Nanobody substitutions against a DUF4062 domain-containing protein

The surface covered by this nanobody (VHH), on a DUF4062 domain-containing protein from Bacteroidota, combines a hydrophobic patch of strands and helices with a neighbouring loop that carries a tryptophan and charged residues. All structures and binding effects described here are computed, and none is measured.

Target sequence: MPAEAPIKIMLSSTVYGNQHNIESLYAILTGYGYKVLCSHKGTIYNIPGKSPEESCLAAVEECDFFLGIIFPYYGSGITHKEFERAVALNKPRGFLAHAHIPFLRTLLKQFMYDGNGDRTSFKLDKKTTVLDSLNVIDMYNLAVGDGKPLDKRIWAQEFTKYEVDGADFVRTQFEDVERFSNDLKALKNGK

Starting binder: DVQLVESGGGLVQPGGSLRLSCAASGDISKIQIYGWYRQAPGKQRELVATIRSNGNTDYADSVKGRFTISRDNAKNTVYLQMNSLRPEDTAVYYCNASNTFFPLRQSGYWGQGTLVTVSS

Backbone model:
Amino acid sequence: MPAEAPIKIMLSSTVYGNQHNIESLYAILTGYGYKVLCSHKGTIYNIPGKSPEESCLAAVEECDFFLGIIFPYYGSGITHKEFERAVALNKPRGFLAHAHIPFLRTLLKQFMYDGNGDRTSFKLDKKTTVLDSLNVIDMYNLAVGDGKPLDKRIWAQEFTKYEVDGADFVRTQFEDVERFSNDLKALKNGK
Amino acid sequence: DVQLVESGGGLVQPGGSLRLSCAASGDISKIQIYGWYRQAPGKQRELVATIRSNGNTDYADSVKGRFTISRDNAKNTVYLQMNSLRPEDTAVYYCNASNTFFPLRQSGYWGQGTLVTVSS
């Protein structure tokens, strides 16, 4: 029985069109005994004199583990900033991504990036039903550590329908709280 | 539980080739990623190559173009084909398997290792 404070998980994802999936994930993780920081559920404390964005970024700093879910919808860019903060702070972190994202990344790579790995001026002229912004691919690259040495990279678990294959992967990662806690401690100690 | 058994190590001359095998058994249906690590005397263990369940592969810069990781699903075996071997490749090579966010670290399953010596 844990007598200590619950592990804090920052849940970072765009919500548009996926509210049910995010709410289900929140319920599952809280049911296991984690404290979930998620602005969608109002669990991030608003700090007087700070923007909602500043409060979300402070929550990234506070969390023990950062869980990012990359849907093919970029939103306002706040999720991307949360990813940037988590990576910059070297937070223990894990990602899931809709399978279209790494597929489109492979397809569009030669247009989006030059020989130095810098973004070109390539743009989508119109939104598509598959991907609303190329910025989602930039967010994915950040999450997986694209361009970094192999031992610094992190994979994002792919899903095609979150409530089916994505949710199953999440359960396997978190349902054994003691195992997850031990893995998290080992990661921090091993650097 | 998962058991990993490495084989195929040995003594080889510079420029030679070896193929390492990692036979996986047990509860392997949930494994998401396999990796090869190596540890040279007096050095820290380093990641060499990975293969994911979807077939995607990645390599350390020091071995890219010389080593190939592959997988035979029917035999539940992961291979590391090592070509153009150099004395610097001398190490104990370890297979690792994981089904968690914390892959390729202490939380995965490890084999006992197989020694590769590249020497004239």
């Amino acid at each position: 029985m844990p007598a200590e404070a619950p592990i804090k998980i920052m849940l970072s994802s765009t919500v548009y069109g996926n509210q049910h999936n995010i709410e289900s994930l929140y319920a599952i993780l809280t049911g296991y005994g984690y404290k979930v920081l998620c602005s969608h559920k109002g669990t991030i404390y608003n700090i007087p004199g700070k923007s909602p964005e500043e409060s979300c970024l402070a929550a990234v700093e506070e969390c023990d583990f950062f869980l990012g879910i990359i849907f093919p919808y970029y939103g306002s860019g706040i999720t991307h900033k949360e990813f940037e903060r988590a990576v910059a702070l070297n937070k223990p972190r894990g990602f899931l991504a809709h399978a279209h994202i790494p597929f489109l990344r492979t397809l569009l790579k030669q247009f989006m990036y030059d020989g130095n790995g810098d973004r070109t001026s390539f743009k989508l002229d119109k939104k598509t039903t598959v991907l609303d912004s190329l910025n989602v691919i930039d967010m994915y690259n950040l999450a997986v550590g694209d361009g970094k040495p192999l031992d610094k990279r992190i994979w994002a678990q792919e899903f095609t329908k979150y409530e089916v294959d994505g949710a199953d992967f999440v359960r396997t990662q978190f349902e054994d709280v003691e195992r997850f806690s031990n893995d998290l401690k080992a990661l921090k100690n091993g650097k | 539980d998962v058991q990993l058994v490495e084989s195929g190590g040995g003594l080889v001359q510079p420029g030679g080739s070896l193929r390492l095998s990692c036979a996986a058994s047990g509860d392997i249906s949930k494994i998401q990623i396999y990796g090869w690590y190596r540890q040279a005397p007096g050095k820290q263990r380093e990641l060499v190559a990975t293969i994911r369940s979807n077939g995607n592969t990645d390599y350390a810069d020091s071995v890219k173009g010389r080593f190939t990781i592959s997988r035979d699903n029917a035999k539940n075996t992961v291979y590391l084909q090592m070509n153009s071997l150099r004395p610097e490749d001398t190490a104990v090579y370890y297979c690792n398997a994981s089904n968690t966010f914390f892959p390729l670290r202490q939380s995965g399953y490890w084999g006992q290792g197989t020694l590769v010596t590249v020497s004239s």

Numbering is sequential along each chain and follows no antibody scheme. At the start, the binder's CDR3 rests Phe101 and Phe102 on the hydrophobic patch, while CDR1 and CDR2 meet the target's Trp155. Each mutant is made from the running best, which changes only when a mutant improves on it. Substituted residues are always the binder's, and the partners they touch are the target's.

1. R52M/N56R alters CDR2, where Arg52 lies against Trp155 and Asn56 has no stable partner. Against the target, this mutant is predicted to perform better than the starting design, and it becomes the running best. Met52 keeps the Trp155 contact, while Arg56 reaches Pro102 and forms a salt bridge with Glu158. The charge pair is a plausible cause, though the two substitutions are not tested separately.

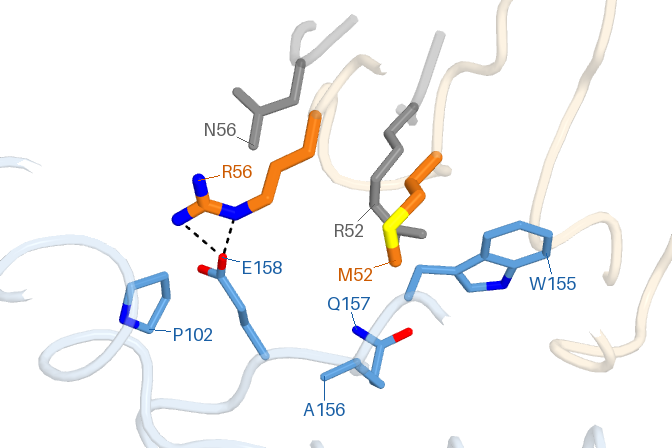
R52M/N56R near the target's Pro102, Trp155 and Glu158, with old side chains gray, new ones orange and target residues blue. These views use one predicted model apiece and draw its polar contacts as dashes; some don't hold up in repeat predictions, and the text doesn't count them.

2. S53M replaces a CDR2 serine with no lasting target contact. Modelled target engagement is comparable to the running best, so Ser53 stays. Methionine finds no partner either, which probably explains the indifference.

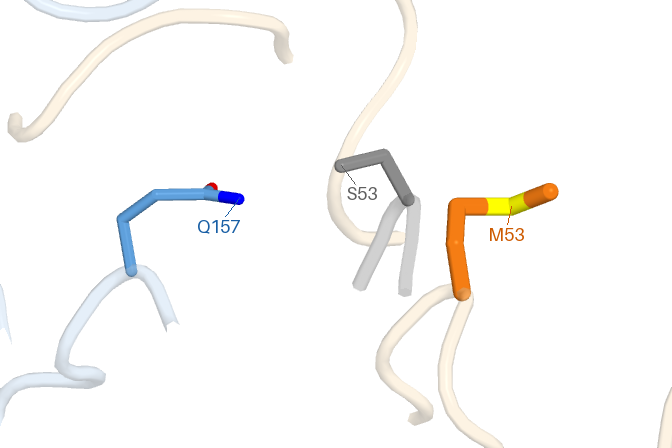
S53M beside the target's Gln157.

3. F102W enlarges a CDR3 ring that touches Phe65, Phe180, Asp183, Leu184 and Leu187. The mutant probably binds better, according to the prediction, and is carried forward. Trp102 gives up Leu184, adds Gln173 and Arg179, and hydrogen-bonds to Asp183. Indole likely suits this site because it offers both a broad hydrophobic face and an NH donor. A like-charge approach between binder Lys64 and target Arg153 also disappears.

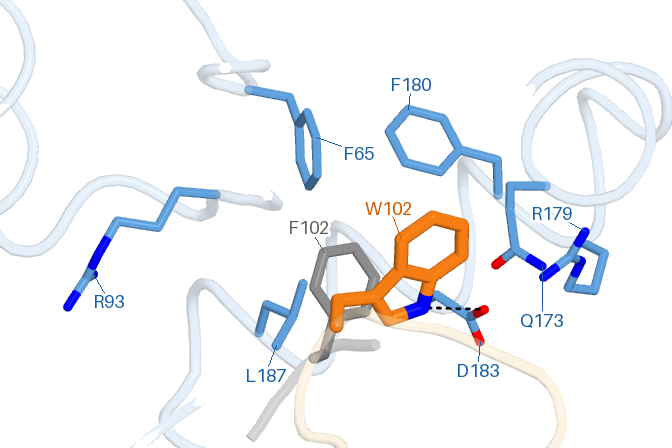
F102W among the target's Phe65, Phe180, Asp183 and Leu187.

4. I33L/R105S changes CDR1's Ile33, which rests on Trp155, and CDR3's Arg105, which grazes Leu150, Asp151 and Arg153. The predicted result is weaker binding, and the pair is dropped. Leu33 still meets Trp155, but Ser105 has no steady partner, and binder Arg56 stops packing against Glu158. Removing a positive charge near Asp151 may contribute.

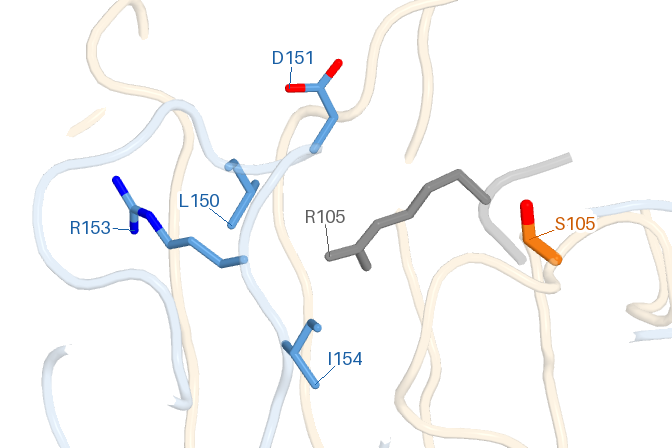
R105S near the target's Leu150, Asp151 and Arg153.

5. M52T/N99L replaces Met52, which contacts Trp155, and CDR3's Asn99, whose backbone hydrogen-bonds to Gln173. The change increases predicted affinity and gives a new running best. Both contacts survive, while binder Asn54 now packs against Glu158 and shifts its hydrogen bond to that residue's backbone. A smaller residue at 52 may let CDR2 settle closer, but neither substitution can be credited alone.

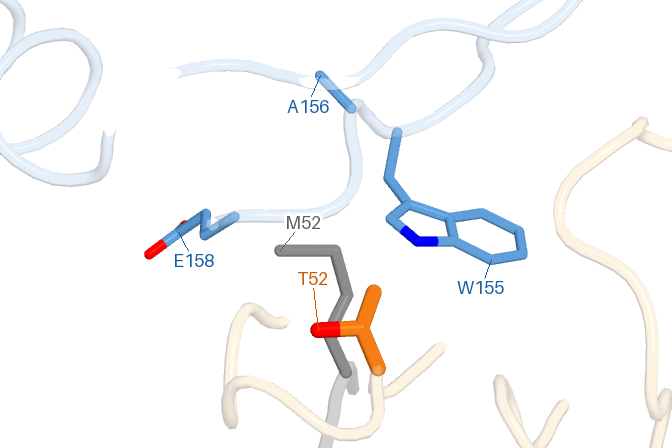
M52T beside the target's Trp155, Ala156 and Glu158.

6. R56K/L104F changes Arg56, which touches Pro102 and pairs with Glu158, and CDR3's Leu104, which lies against Asp183, Ala186, Leu187 and Lys191. By the model's reckoning, this is a far weaker binder than the running best, and it is set aside. Lys56 keeps the salt bridge but loses Pro102, and Phe104 turns toward Phe180 and Leu184. Binder Gln32 leaves Trp155 and binder Asn54 leaves Glu158, suggesting a disturbed fit across several loops.

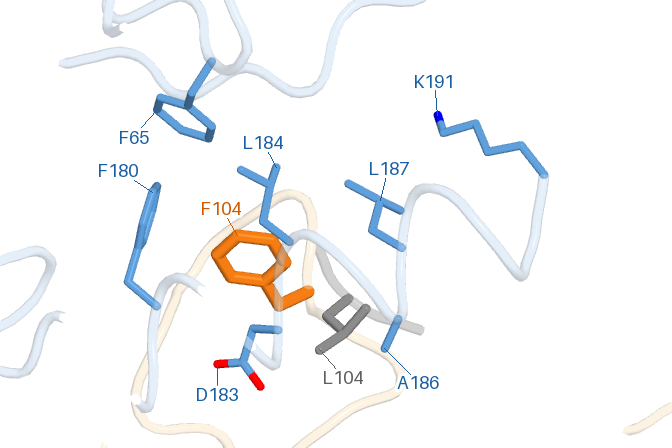
L104F among the target's Phe180, Asp183, Leu184 and Leu187.

7. P103L replaces the CDR3 proline that rests on Ile154. The mutant is predicted to perform much worse and is not kept. Leu103 moves to Asp183 and Leu187, while the binder's Phe101 loses Leu67 and its Asn54 loses Glu158. Proline restricts the backbone, so it probably holds the adjacent aromatic residues in position.

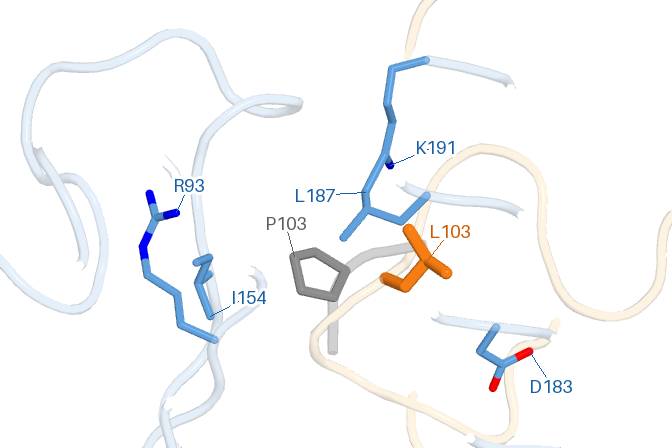
P103L with the target's Ile154, Asp183 and Leu187.

8. F101L shrinks a residue that touches Leu67, Gly94, Phe95, Leu96, Trp155, Phe169, Gln173 and Phe174. Computed engagement is reduced, so Phe101 stays. Leu101 keeps the backbone hydrogen bond to Gln173 but packs only against Trp155, Gln157 and Phe169. The binder shifts, and its Gln32 and Ile33 come off Trp155. Leucine appears too small to fill this pocket.

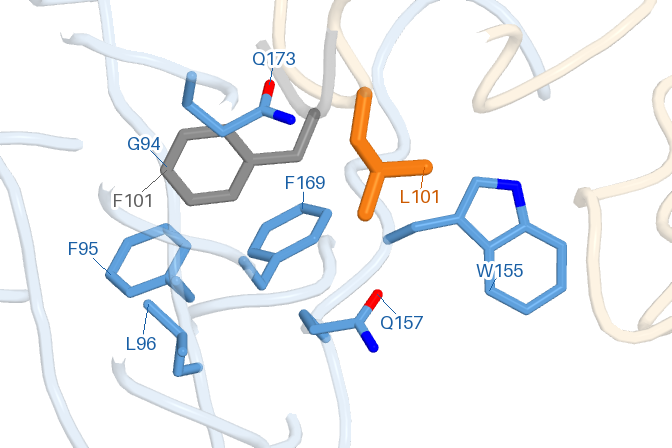
F101L among the target's Phe95, Leu96, Trp155 and Phe169.

9. T100N/S107L alters two CDR3 residues: Thr100 brushes Trp155, Gln173, Arg179 and Asp183, and Ser107 has no stable contact. The mutant is expected to bind far less well and is discarded. Asn100 hydrogen-bonds to Arg179 and Asp183, and Leu107 meets Ala186. However, binder Trp102 loses its bond to Asp183 and binder Asn54 loses Glu158, so the new contacts may come at the expense of better ones.

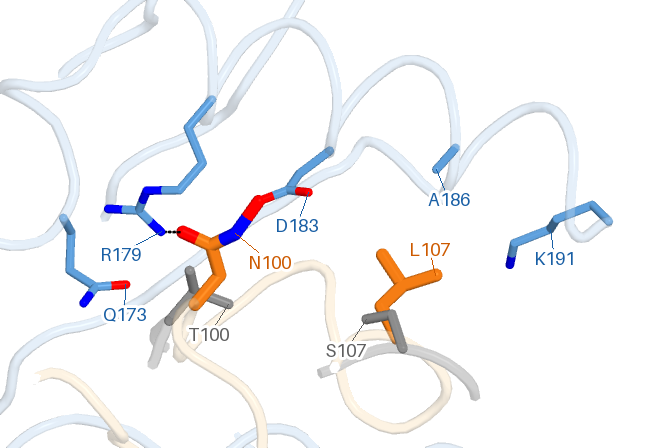
T100N/S107L near the target's Arg179, Asp183 and Ala186.

10. P103L/R105P removes the proline on Ile154 and replaces Arg105, which in the running best now hydrogen-bonds to the backbones of Leu150, Asp151 and Arg153. The prediction is much weaker binding, and neither substitution is kept. Both new residues lack steady contacts, and binder Phe101 loses Leu67 and Gly94. A proline at 105 cannot donate hydrogen bonds, and apparently does not make up for the one removed at 103.

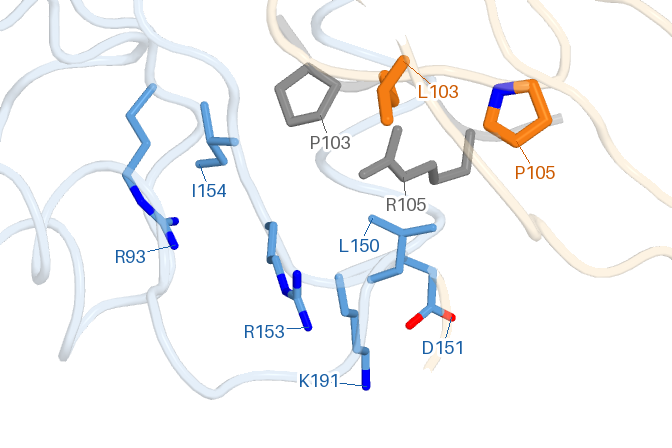
P103L/R105P near the target's Leu150, Asp151, Arg153 and Ile154.

11. T100N/F101L changes the lightly engaged Thr100 together with Phe101 in the hydrophobic pocket. Predicted affinity falls sharply, and the running best stands. Asn100 bonds to Asp183, but Leu101 again reaches few pocket residues, and the binder's Gln32 and Ile33 leave Trp155. The drop exceeds that for F101L alone, suggesting that Asn100 adds a cost.

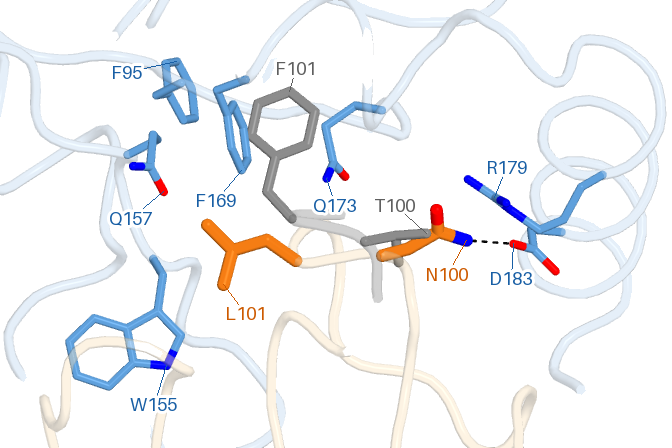
T100N/F101L near the target's Trp155, Phe169, Gln173 and Asp183.

12. R105K/S107F replaces Arg105, with its hydrogen bonds to the target backbone, and the unengaged Ser107. The model rates this a far weaker binder, and it is dropped. Lys105 only skims Asp151, while Phe107 meets Ala186. The binder's Tyr59, Ala60 and Asn54 lose contacts with Arg153, Leu150 and Glu158, respectively. Lysine probably cannot reproduce arginine's spread of donors, though Phe107 may share the blame.

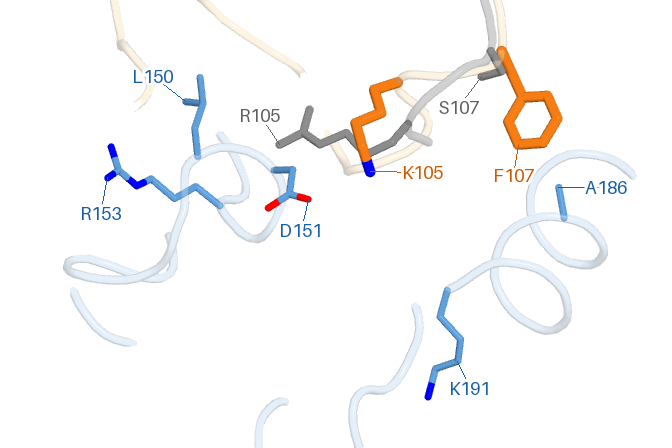
R105K/S107F near the target's Asp151, Arg153 and Ala186.

13. N54G/L104W changes Asn54, bonded to the Glu158 backbone, and Leu104, lying along the helix that carries Leu187. Predicted performance is far below the running best, which is retained. Neither new residue holds a contact. The binder's Phe101 loses Leu96 and Phe174, and its Trp102 loses the Asp183 bond. Glycine has no side chain to bond with, and tryptophan may be too bulky here.

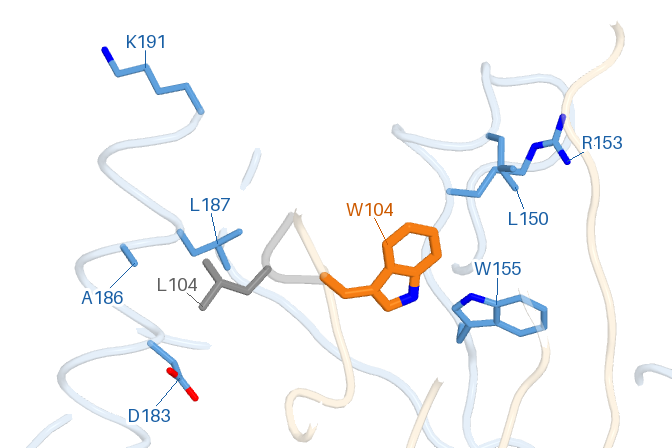
L104W near the target's Asp183, Ala186, Leu187 and Lys191.

14. S107L alone replaces the serine that has no steady partner. Modelled engagement is reduced, so Ser107 stays. Leu107 only grazes Ala186, and the contacts do not explain the decline. It is smaller than with T100N/S107L, again suggesting a cost from Asn100.

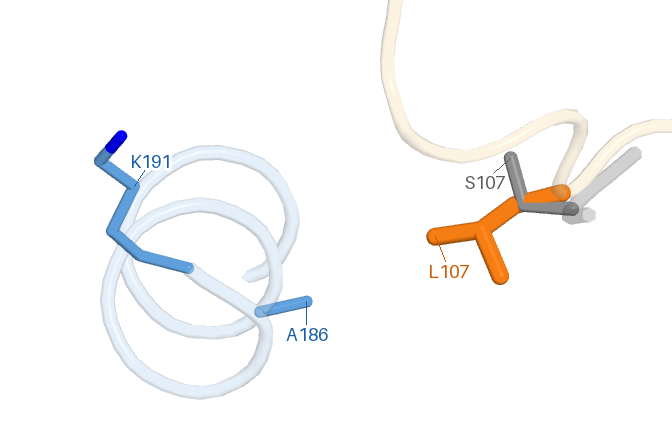
S107L near the target's Ala186 and Lys191.

15. D58W/F101Y replaces CDR2's Asp58, which touches Leu150 and forms a salt bridge with Arg153, and adds a hydroxyl to Phe101 in its pocket. The mutant is expected to bind far worse and is not adopted. The model cannot place it reliably, so its contacts are unknown. Losing the charge pair or burying a polar group could each be responsible.

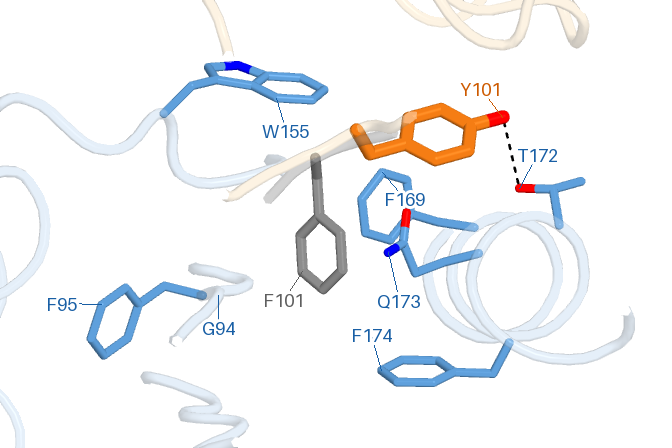
F101Y with the target's Gly94, Phe95, Phe169 and Phe174.

16. N54L swaps the amide that bonds to the Glu158 backbone for a similarly sized hydrocarbon. The computed result is weaker binding, so Asn54 stays. Leu54 just brushes Gln157 and Glu158, and binder Phe101 loses Leu67, Gly94 and Phe95. The hydrogen bond probably helps seat the binder as a whole.

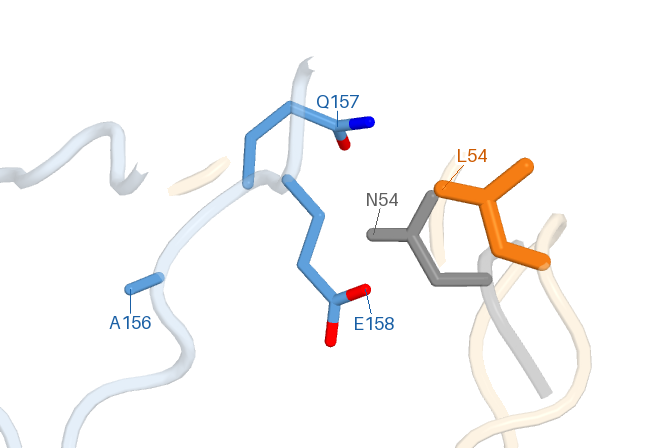
N54L beside the target's Gln157 and Glu158.

17. T52F/L99H places rings at Thr52, which touches Trp155, and Leu99, whose backbone bonds to Gln173. The change greatly decreases predicted affinity and is not kept. Both contacts persist, but the binder's Gln32 and Ile33 lose Trp155, and its Asn54 loses the Glu158 backbone bond. Phe52 may crowd its neighbours, although an effect of His99 cannot be excluded.

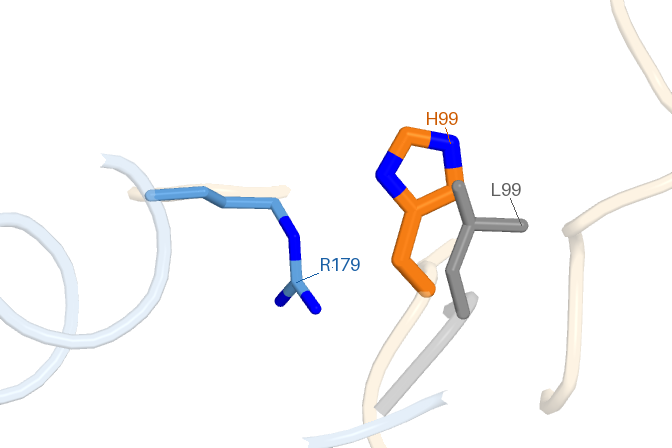
L99H near the target's Arg179.

The best design overall is the one reached with mutant 5. It carries R52T/N56R/N99L/F102W relative to the start, is predicted to bind far better, and has a confidently modelled interface.

Final binder: DVQLVESGGGLVQPGGSLRLSCAASGDISKIQIYGWYRQAPGKQRELVATITSNGRTDYADSVKGRFTISRDNAKNTVYLQMNSLRPEDTAVYYCNASLTFWPLRQSGYWGQGTLVTVSS

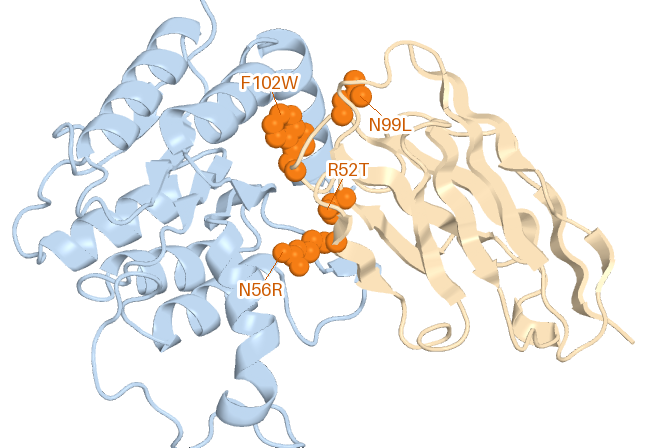
The final complex, with the target pale blue, the binder pale orange and side chains that differ from the start as orange spheres.

The predictions favor an aromatic pair in CDR3. Binder Phe101 fills the pocket around the target's Leu67, Phe95, Leu96, Phe169 and Phe174, while binder Trp102 covers Phe65 and Phe180 and hydrogen-bonds to Asp183. Beside them, the preferred residues are a rigid proline at 103, a leucine at 104 and an arginine at 105 that can bond to the target's loop backbone.

In CDR2, the predictions favor a compact threonine at 52 against the target's Trp155, alongside binder Gln32 and Ile33. Polar partners complete the interface: binder Asn54 and Arg56 for target Glu158, and binder Asp58 for target Arg153. Several of these preferences, like that for binder Leu99, rest only on paired substitutions.

The clearest things to avoid in the binder are leucine at 54, 101, 103 or 107. Asparagine at 100, lysine in place of arginine at 56 or 105, and large rings at 52, 58, 104 or 107 also look unfavorable, though they appear only in combinations. Across these mutants, a new contact is seldom predicted to pay off if it disturbs the hydrophobic pocket, Trp155 or Glu158.